# Greasy Helices, Charged Edges: Designing an Antibody Against a Tick BACK Domain

The target is a BACK domain-containing protein from Ixodidae, the hard ticks. The binder is an antibody Fv, a heavy-chain and a light-chain variable domain. The site poses a mixed chemical problem: greasy helix faces sit among lysines and acids, so a binder has to bury oily surface without leaving charges badly matched. Structures and outcomes here are all computed, not measured, so read every binding effect as a prediction.

Target sequence: MHGVLVENVAMLYAAAIKFEAKDLEEFCFRFAMNHLTAVVQTDAFHKLEESAVKSFITKAAVYGAFKY

Starting design: VH: EVQLLESGGGLVQPGGSLRLSCAASGFNFSYYPMSWVRQAPGKGLEWVSAISGSRGNTYYADSVKGRFTISRDNSKNTLYLQMNSLRAEDTAVYYCAKILFPEGYWGQGTLVTVSS VL: DIQMTQSPSSLSASVGDRVTITCRASQSVRFYLNWYQQKPGKAPKLLIYAYDFLLSGVPSRFSGSGSGTDFTLTISSLQPEDFATYYCQQTYSRHSFTFGQGTKVEIK

Numbering runs sequentially along each chain as shown. On the target, M11, L12, A15, F19 and L24 supply much of the greasy surface, while K18, K47, E20, D23 and E49 supply charge. At the start, heavy-chain L100 and F101 cover the greasy centre, and light-chain Y32, D52 and F53 work around the lysines. Each mutant below is built on the running best, which changes only when a mutant is predicted to beat it.

1. Would light-chain Y to A at position 51 bind the target better or worse than the running best? Result: neither; it is predicted to bind about the same. This CDR-L2 tyrosine lies against the target's K47, and the alanine no longer reaches it. Heavy-chain Y105 picks up a hydrogen bond to H2, which may help offset the loss. The running best stays as it was.

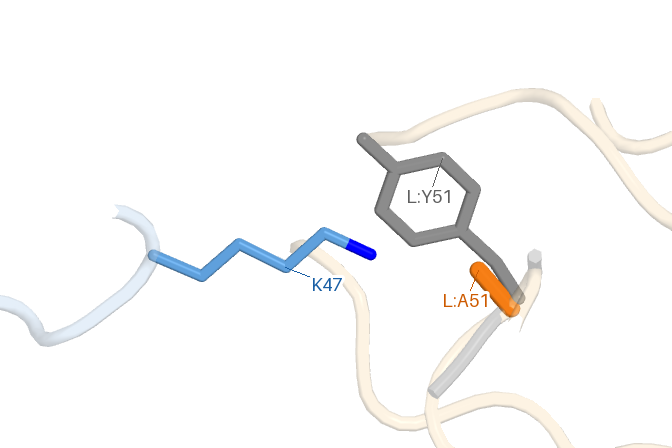
Light-chain Y to A at position 51, with the old side chain in gray, the new one in orange and the target's K47 in blue. These views use one predicted model apiece and draw its polar contacts as dashes; the text counts only contacts that most of the models share.

2. Is binding lost with two heavy-chain swaps, F to M at position 27 (CDR-H1) and S to K at position 52 (CDR-H2)? Result: no, it is predicted to be preserved. F27 only grazes the target's H2, and M27 does no more. K52 now lies along F19, where S52 had little contact. Against that, light-chain R94 gives up its salt bridge with E20 and ends up near K18, a like charge. Gains and losses may roughly cancel. The running best is unchanged.

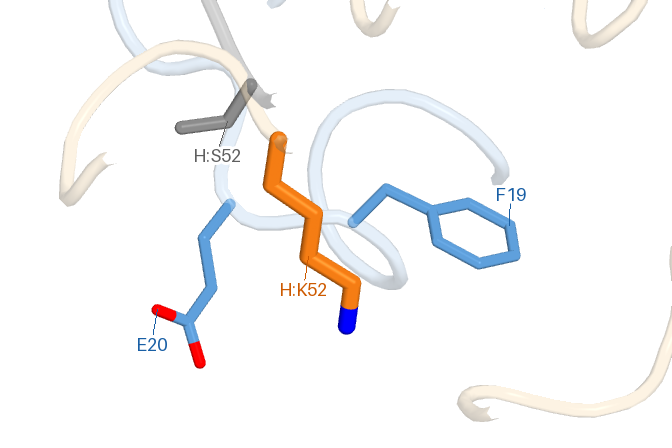
Heavy-chain S to K at position 52, near the target's F19 and E20.

3. After heavy-chain Y to F at position 59 and light-chain D to E at position 52, how well does this binder bind? Result: probably less well than before. Heavy-chain Y59, in CDR-H2, lightly touches the target's E20; light-chain D52, in CDR-L2, forms a salt bridge with K47. Glutamate keeps the negative charge, so charge alone doesn't account for the drop. Neither new side chain can be placed reliably, and the two swaps can't be separated. The running best stands.

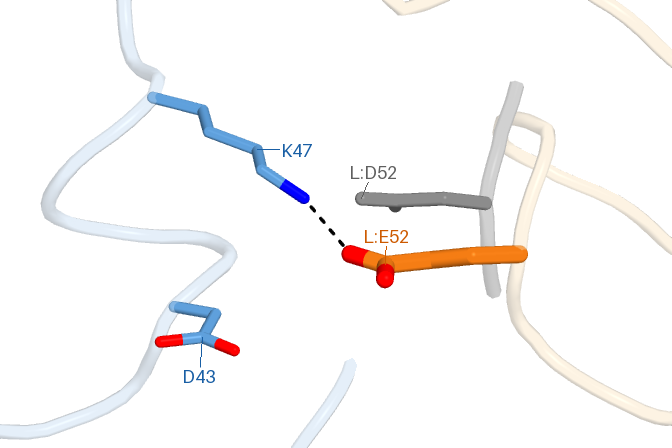
Light-chain D to E at position 52, near the target's D43 and K47.

4. Is complex formation with the target favoured or disfavoured by heavy-chain S to A at position 54? Result: neither; formation is predicted to be unaffected. This CDR-H2 serine hydrogen-bonds to the target's D23. Alanine can't, and it leaves only a faint contact there, while heavy-chain P33 also loses its hold on F19. The level outcome suggests that this one polar contact adds little. The swap isn't carried forward.

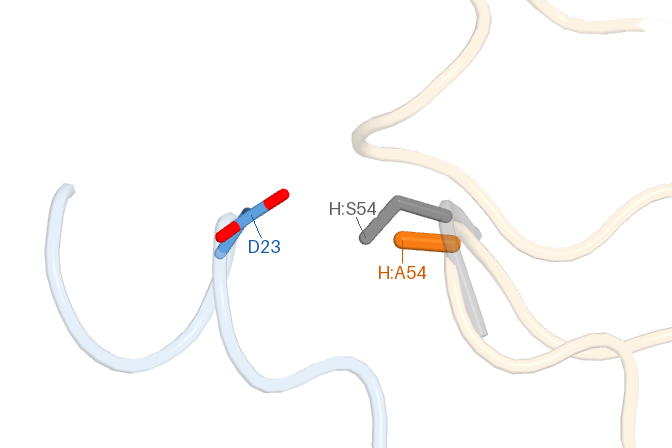
Heavy-chain S to A at position 54, beside the target's D23.

5. Could light-chain F to L at position 31 boost the binder's grip on the target? Result: no, binding likely stays level. In CDR-L1, F31 touches the target's M11 and K47. L31 keeps M11 but drops K47, and light-chain A50 and F53 both move off M11. Leucine is still greasy, which probably preserves enough of the contact with methionine. The running best remains in place.

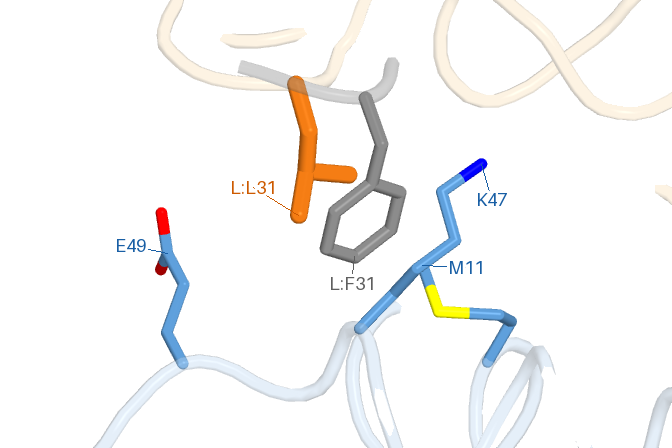
Light-chain F to L at position 31, with the target's M11, K47 and E49.

6. How do heavy-chain S to A at position 30 and light-chain Y to F at position 49 look for binding? Result: poor; binding is predicted to deteriorate. Heavy-chain S30, in CDR-H1, skims the target's D23, while light-chain Y49, a framework residue, sits against N8. Both swaps remove a hydroxyl, which may suit these polar neighbours less well. The new contacts can't be modelled with confidence, though, and either swap could be responsible. Neither is kept.

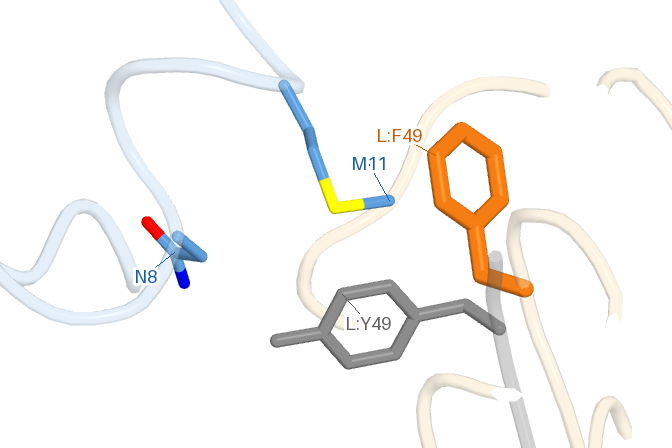
Light-chain Y to F at position 49, near the target's N8 and M11.

7. Would heavy-chain N to T at position 28 and light-chain R to L at position 30 bind the target better or worse than the running best? Result: neither; the prediction is about the same. Heavy-chain N28, in CDR-H1, has slight contact with the target's M1 and H2, and T28 keeps only a trace of M1. Light-chain R30, in CDR-L1, pairs with E49 through a salt bridge. L30 loses that pairing but still rests on E49, so the charge match may matter little here. The running best holds.

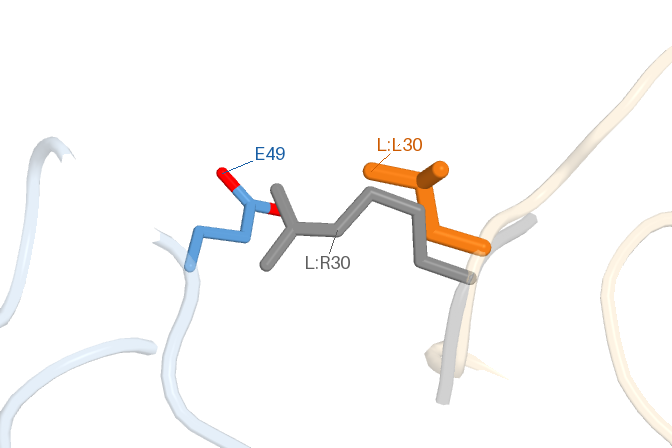
Light-chain R to L at position 30, beside the target's E49.

8. Is binding lost with two heavy-chain swaps, N to T at position 28 and E to F at position 103? Result: yes, binding is predicted to decline. E103, in CDR-H3, hydrogen-bonds to the target's H2 and also touches G3. Phenylalanine has neither the charge nor the hydrogen-bonding groups to replace it, a likely cost. N28T was tolerated in the previous mutant, alongside a different partner, which points towards E103F without proving it. The new side chains have no dependable placement. The running best is retained.

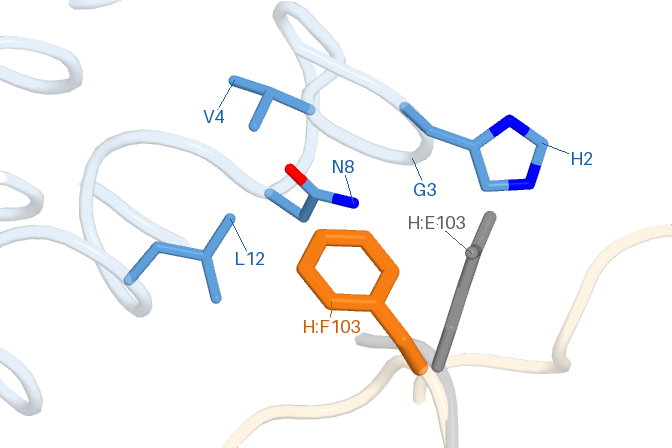
Heavy-chain E to F at position 103, with the target's H2, G3, V4, N8 and L12.

9. After heavy-chain Y to F at position 32 and light-chain D to W at position 52, how well does this binder bind? Result: probably better than before. In CDR-H1, F32 loses a hydrogen bond to the backbone of the target's H2, but it keeps L24 and adds M1. In CDR-L2, W52 trades the salt bridge with K47 for broad contact with M11 and K47, and light-chain F53 reaches E7 and N8. The extra greasy, aromatic surface is a plausible reason, though the pair can't be split. Both swaps carry forward.

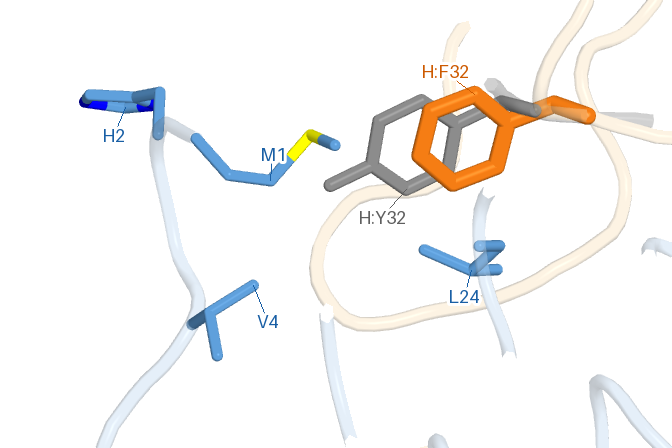
Heavy-chain Y to F at position 32, with the target's M1, H2, V4 and L24.

10. Is complex formation with the target favoured or disfavoured by heavy-chain F to Y at position 32, which reverses a swap just adopted, plus light-chain Y to A at position 51? Result: disfavoured, by prediction. Heavy-chain Y32 still meets the target's M1 and L24. Light-chain A51 loses a hydrogen bond to K47, and light-chain F53 lets go of E7. Losing tyrosine's reach towards K47 may contribute, but Y51A was neutral alone in the starting design, so the blame stays shared. The running best keeps F32 and Y51.

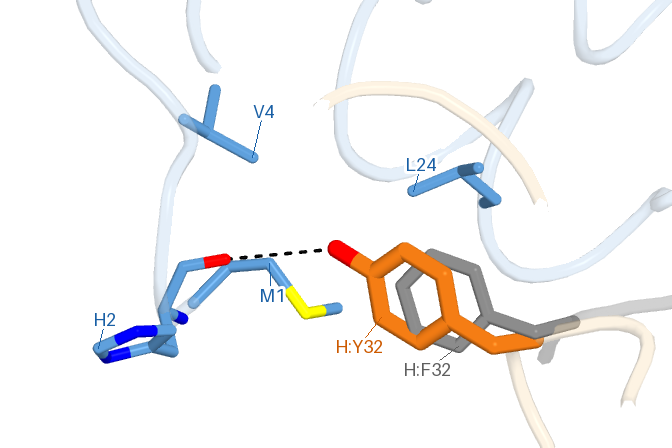
Heavy-chain F to Y at position 32, with the target's M1, H2, V4 and L24.

11. Could heavy-chain P to F at position 33 and light-chain F to V at position 31 boost binding to the target? Result: no, they likely reduce it, and by a large margin. Heavy-chain P33, in CDR-H1, lies against the target's F19; light-chain F31 covers M11. Position 31 accepted leucine earlier, so the much bulkier F33 is the likelier problem, perhaps through crowding. That is a suspicion, as the mutant has no trustworthy pose. The running best is untouched.

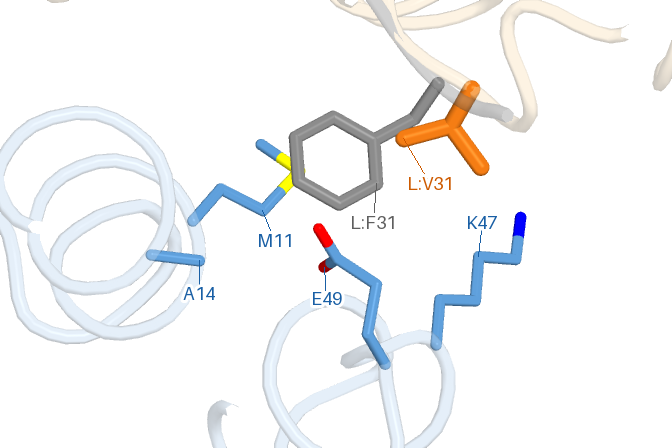
Light-chain F to V at position 31, laid onto the earlier design's pose, with the target's M11, A14, K47 and E49.

12. How do two heavy-chain swaps, Y to D at position 31 and S to T at position 52, look for binding? Result: very poor; binding is predicted to deteriorate sharply. Y31, in CDR-H1, covers the target's M1, D23 and L24. Aspartate removes the aromatic surface and brings a negative charge towards D23, a probable clash of like charges. S52 has only marginal contact with F19, so its swap looks less suspect, but it isn't cleared. Neither replacement can be positioned confidently. Both are dropped.

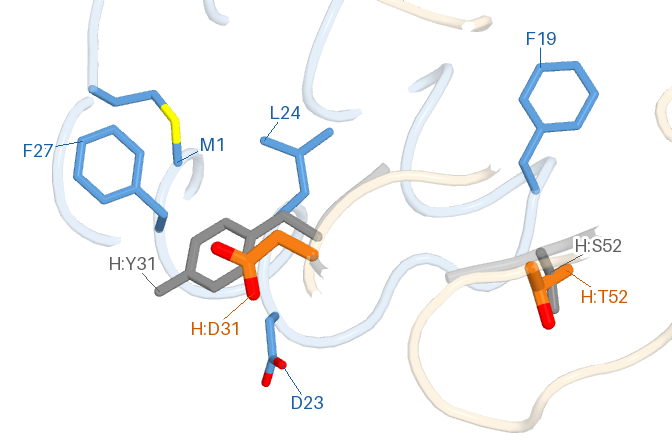
Heavy-chain Y to D at position 31 and S to T at position 52, laid onto the earlier design's pose, with the target's M1, F19, D23, L24 and F27.

13. Would heavy-chain N to S at position 57 and light-chain T to I at position 91 bind the target better or worse than the running best? Result: better, according to the prediction. Heavy-chain S57, in CDR-H2, keeps the hydrogen bond to the target's E20 that N57 made. Light-chain T91, in CDR-L3, merely brushes K18 and F19, whereas I91 settles against F19. Greasy isoleucine probably suits that phenylalanine better, though the swaps were made together. Both join the running best.

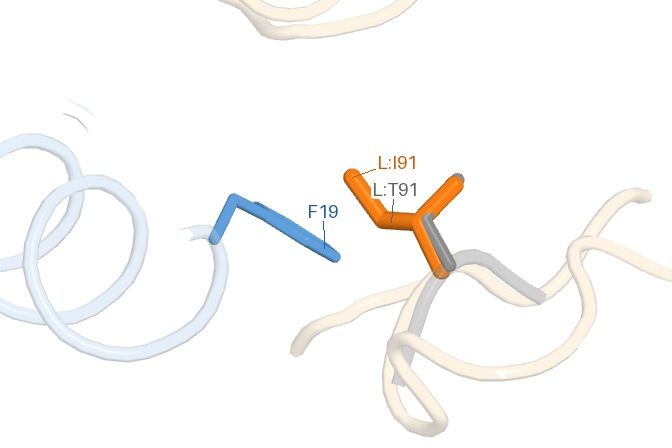
Light-chain T to I at position 91, beside the target's F19.

14. Is binding lost with two light-chain swaps, Y to R at position 51 and F to Q at position 53? Result: yes, a decline is predicted. Both residues sit in CDR-L2. R51 places a positive charge near the target's K47, and Q53 gives up most of the contact F53 has with E7, N8 and M11. Charge repulsion and lost greasy surface are both plausible causes, and the mutant can't rank them. The running best stays put.

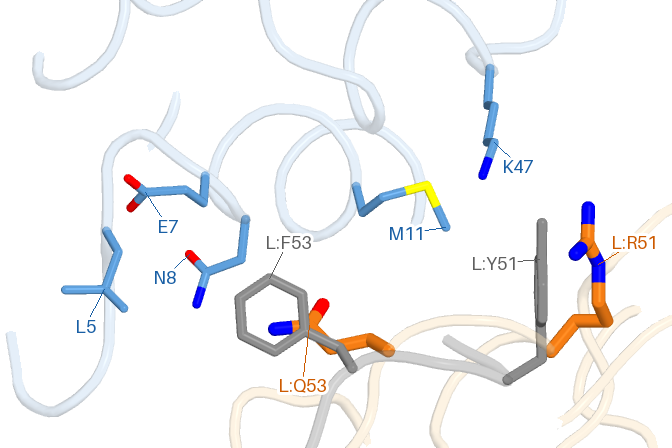
Light-chain Y to R at position 51 and F to Q at position 53, with the target's L5, E7, N8, M11 and K47.

15. After light-chain Y to W at position 32, how well does this binder bind? Result: probably less well than before. In CDR-L1, W32 retains the target's A15 and K18 and the hydrogen bond to E49, and even adds A14. Yet light-chain F53 leaves E7 and N8 and shifts towards A44. The larger ring system may be disturbing its neighbour. Tyrosine stays in the running best.

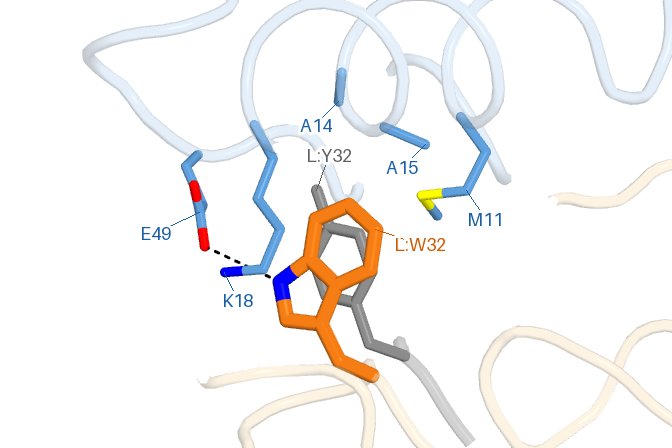
Light-chain Y to W at position 32, with the target's M11, A14, A15, K18 and E49.

16. Is complex formation with the target favoured or disfavoured by heavy-chain G to V at position 53 and light-chain I to F at position 91? Result: disfavoured, by prediction. Heavy-chain V53, in CDR-H2, gains the target's A21, but light-chain F91 holds F19 only loosely. Heavy-chain Y31, P33 and S57 also lose contacts with L24, F19 and E20 respectively. Added bulk at either position may be pushing the fit apart. Neither swap is adopted.

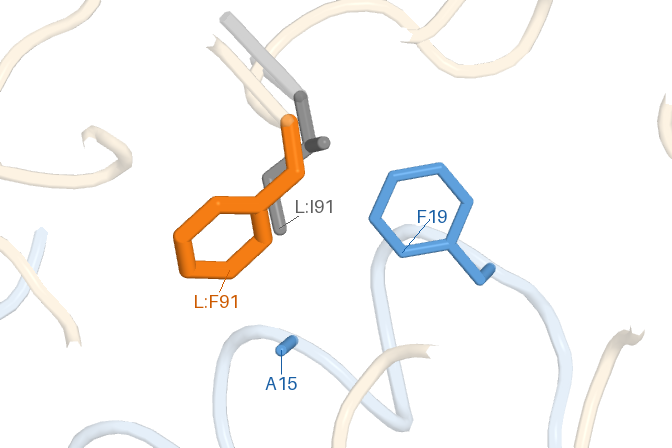
Light-chain I to F at position 91, with the target's A15 and F19.

17. Could light-chain L to D at position 55 boost the binder's hold on the target? Result: yes, it likely boosts binding. Neither the CDR-L2 leucine nor the aspartate has a lasting contact with the target, and no other contact changes. The contacts therefore don't explain the gain. D55 enters the running best.

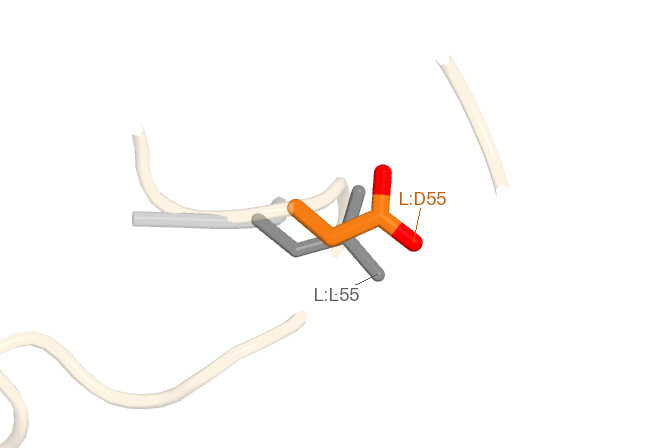
Light-chain L to D at position 55, with no target residue close enough to be drawn.

18. How do heavy-chain S to A at position 52 and light-chain Y to I at position 51 look for binding? Result: unremarkable, with binding predicted to be unchanged. Heavy-chain A52 retains a light touch on the target's F19 but not on E20. Light-chain I51 gives up K47, which Y51 had covered. Both positions seem to tolerate small or greasy uncharged side chains here. The running best is left as it was.

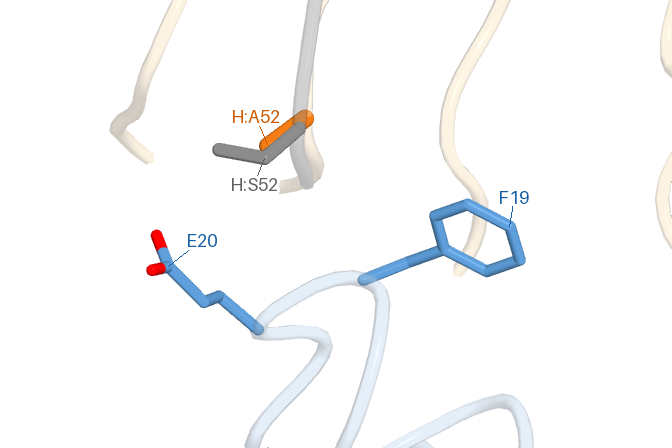
Heavy-chain S to A at position 52, near the target's F19 and E20.

The overall best is mutant 17, predicted to bind far better than the starting design. It carries heavy-chain Y32F and N57S with light-chain D52W, L55D and T91I.

Final design: VH: EVQLLESGGGLVQPGGSLRLSCAASGFNFSYFPMSWVRQAPGKGLEWVSAISGSRGSTYYADSVKGRFTISRDNSKNTLYLQMNSLRAEDTAVYYCAKILFPEGYWGQGTLVTVSS VL: DIQMTQSPSSLSASVGDRVTITCRASQSVRFYLNWYQQKPGKAPKLLIYAYWFLDSGVPSRFSGSGSGTDFTLTISSLQPEDFATYYCQQIYSRHSFTFGQGTKVEIK

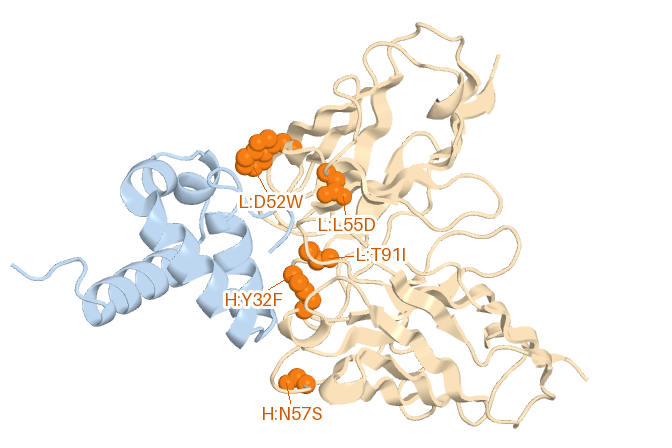
The whole final complex, with the target in pale blue, the binder in pale orange and the side chains that differ from the start as orange spheres.

**What this target wants from a binder**

The predictions favor greasy and aromatic cover over the helices, with polar groups kept where they have a partner. In the final model, heavy-chain L100 and F101 cover M11, L12, A15 and F19, while heavy-chain Y31 and F32 cover M1 and L24. Keep position 31 aromatic and avoid an acid there, close to D23. Keep P33 compact: phenylalanine there was part of a very poor pair. An acid at heavy-chain 103 suits H2 better than phenylalanine appears to.

On the light chain, the predictions favor tryptophan at 52, phenylalanine at 53, tyrosine at 32 and isoleucine at 91, beside F19. Only the tyrosine was tested by a swap made alone. Position 51 tolerates alanine or isoleucine in some settings, but arginine near K47 looks risky. Leucine is acceptable at 31, and probably at 30. Aspartate at 55 helps for reasons the contacts don't show.

Above all, avoid setting like charges together, and don't assume that more bulk means a better fit. Where swaps were made in pairs, test them singly before relying on either.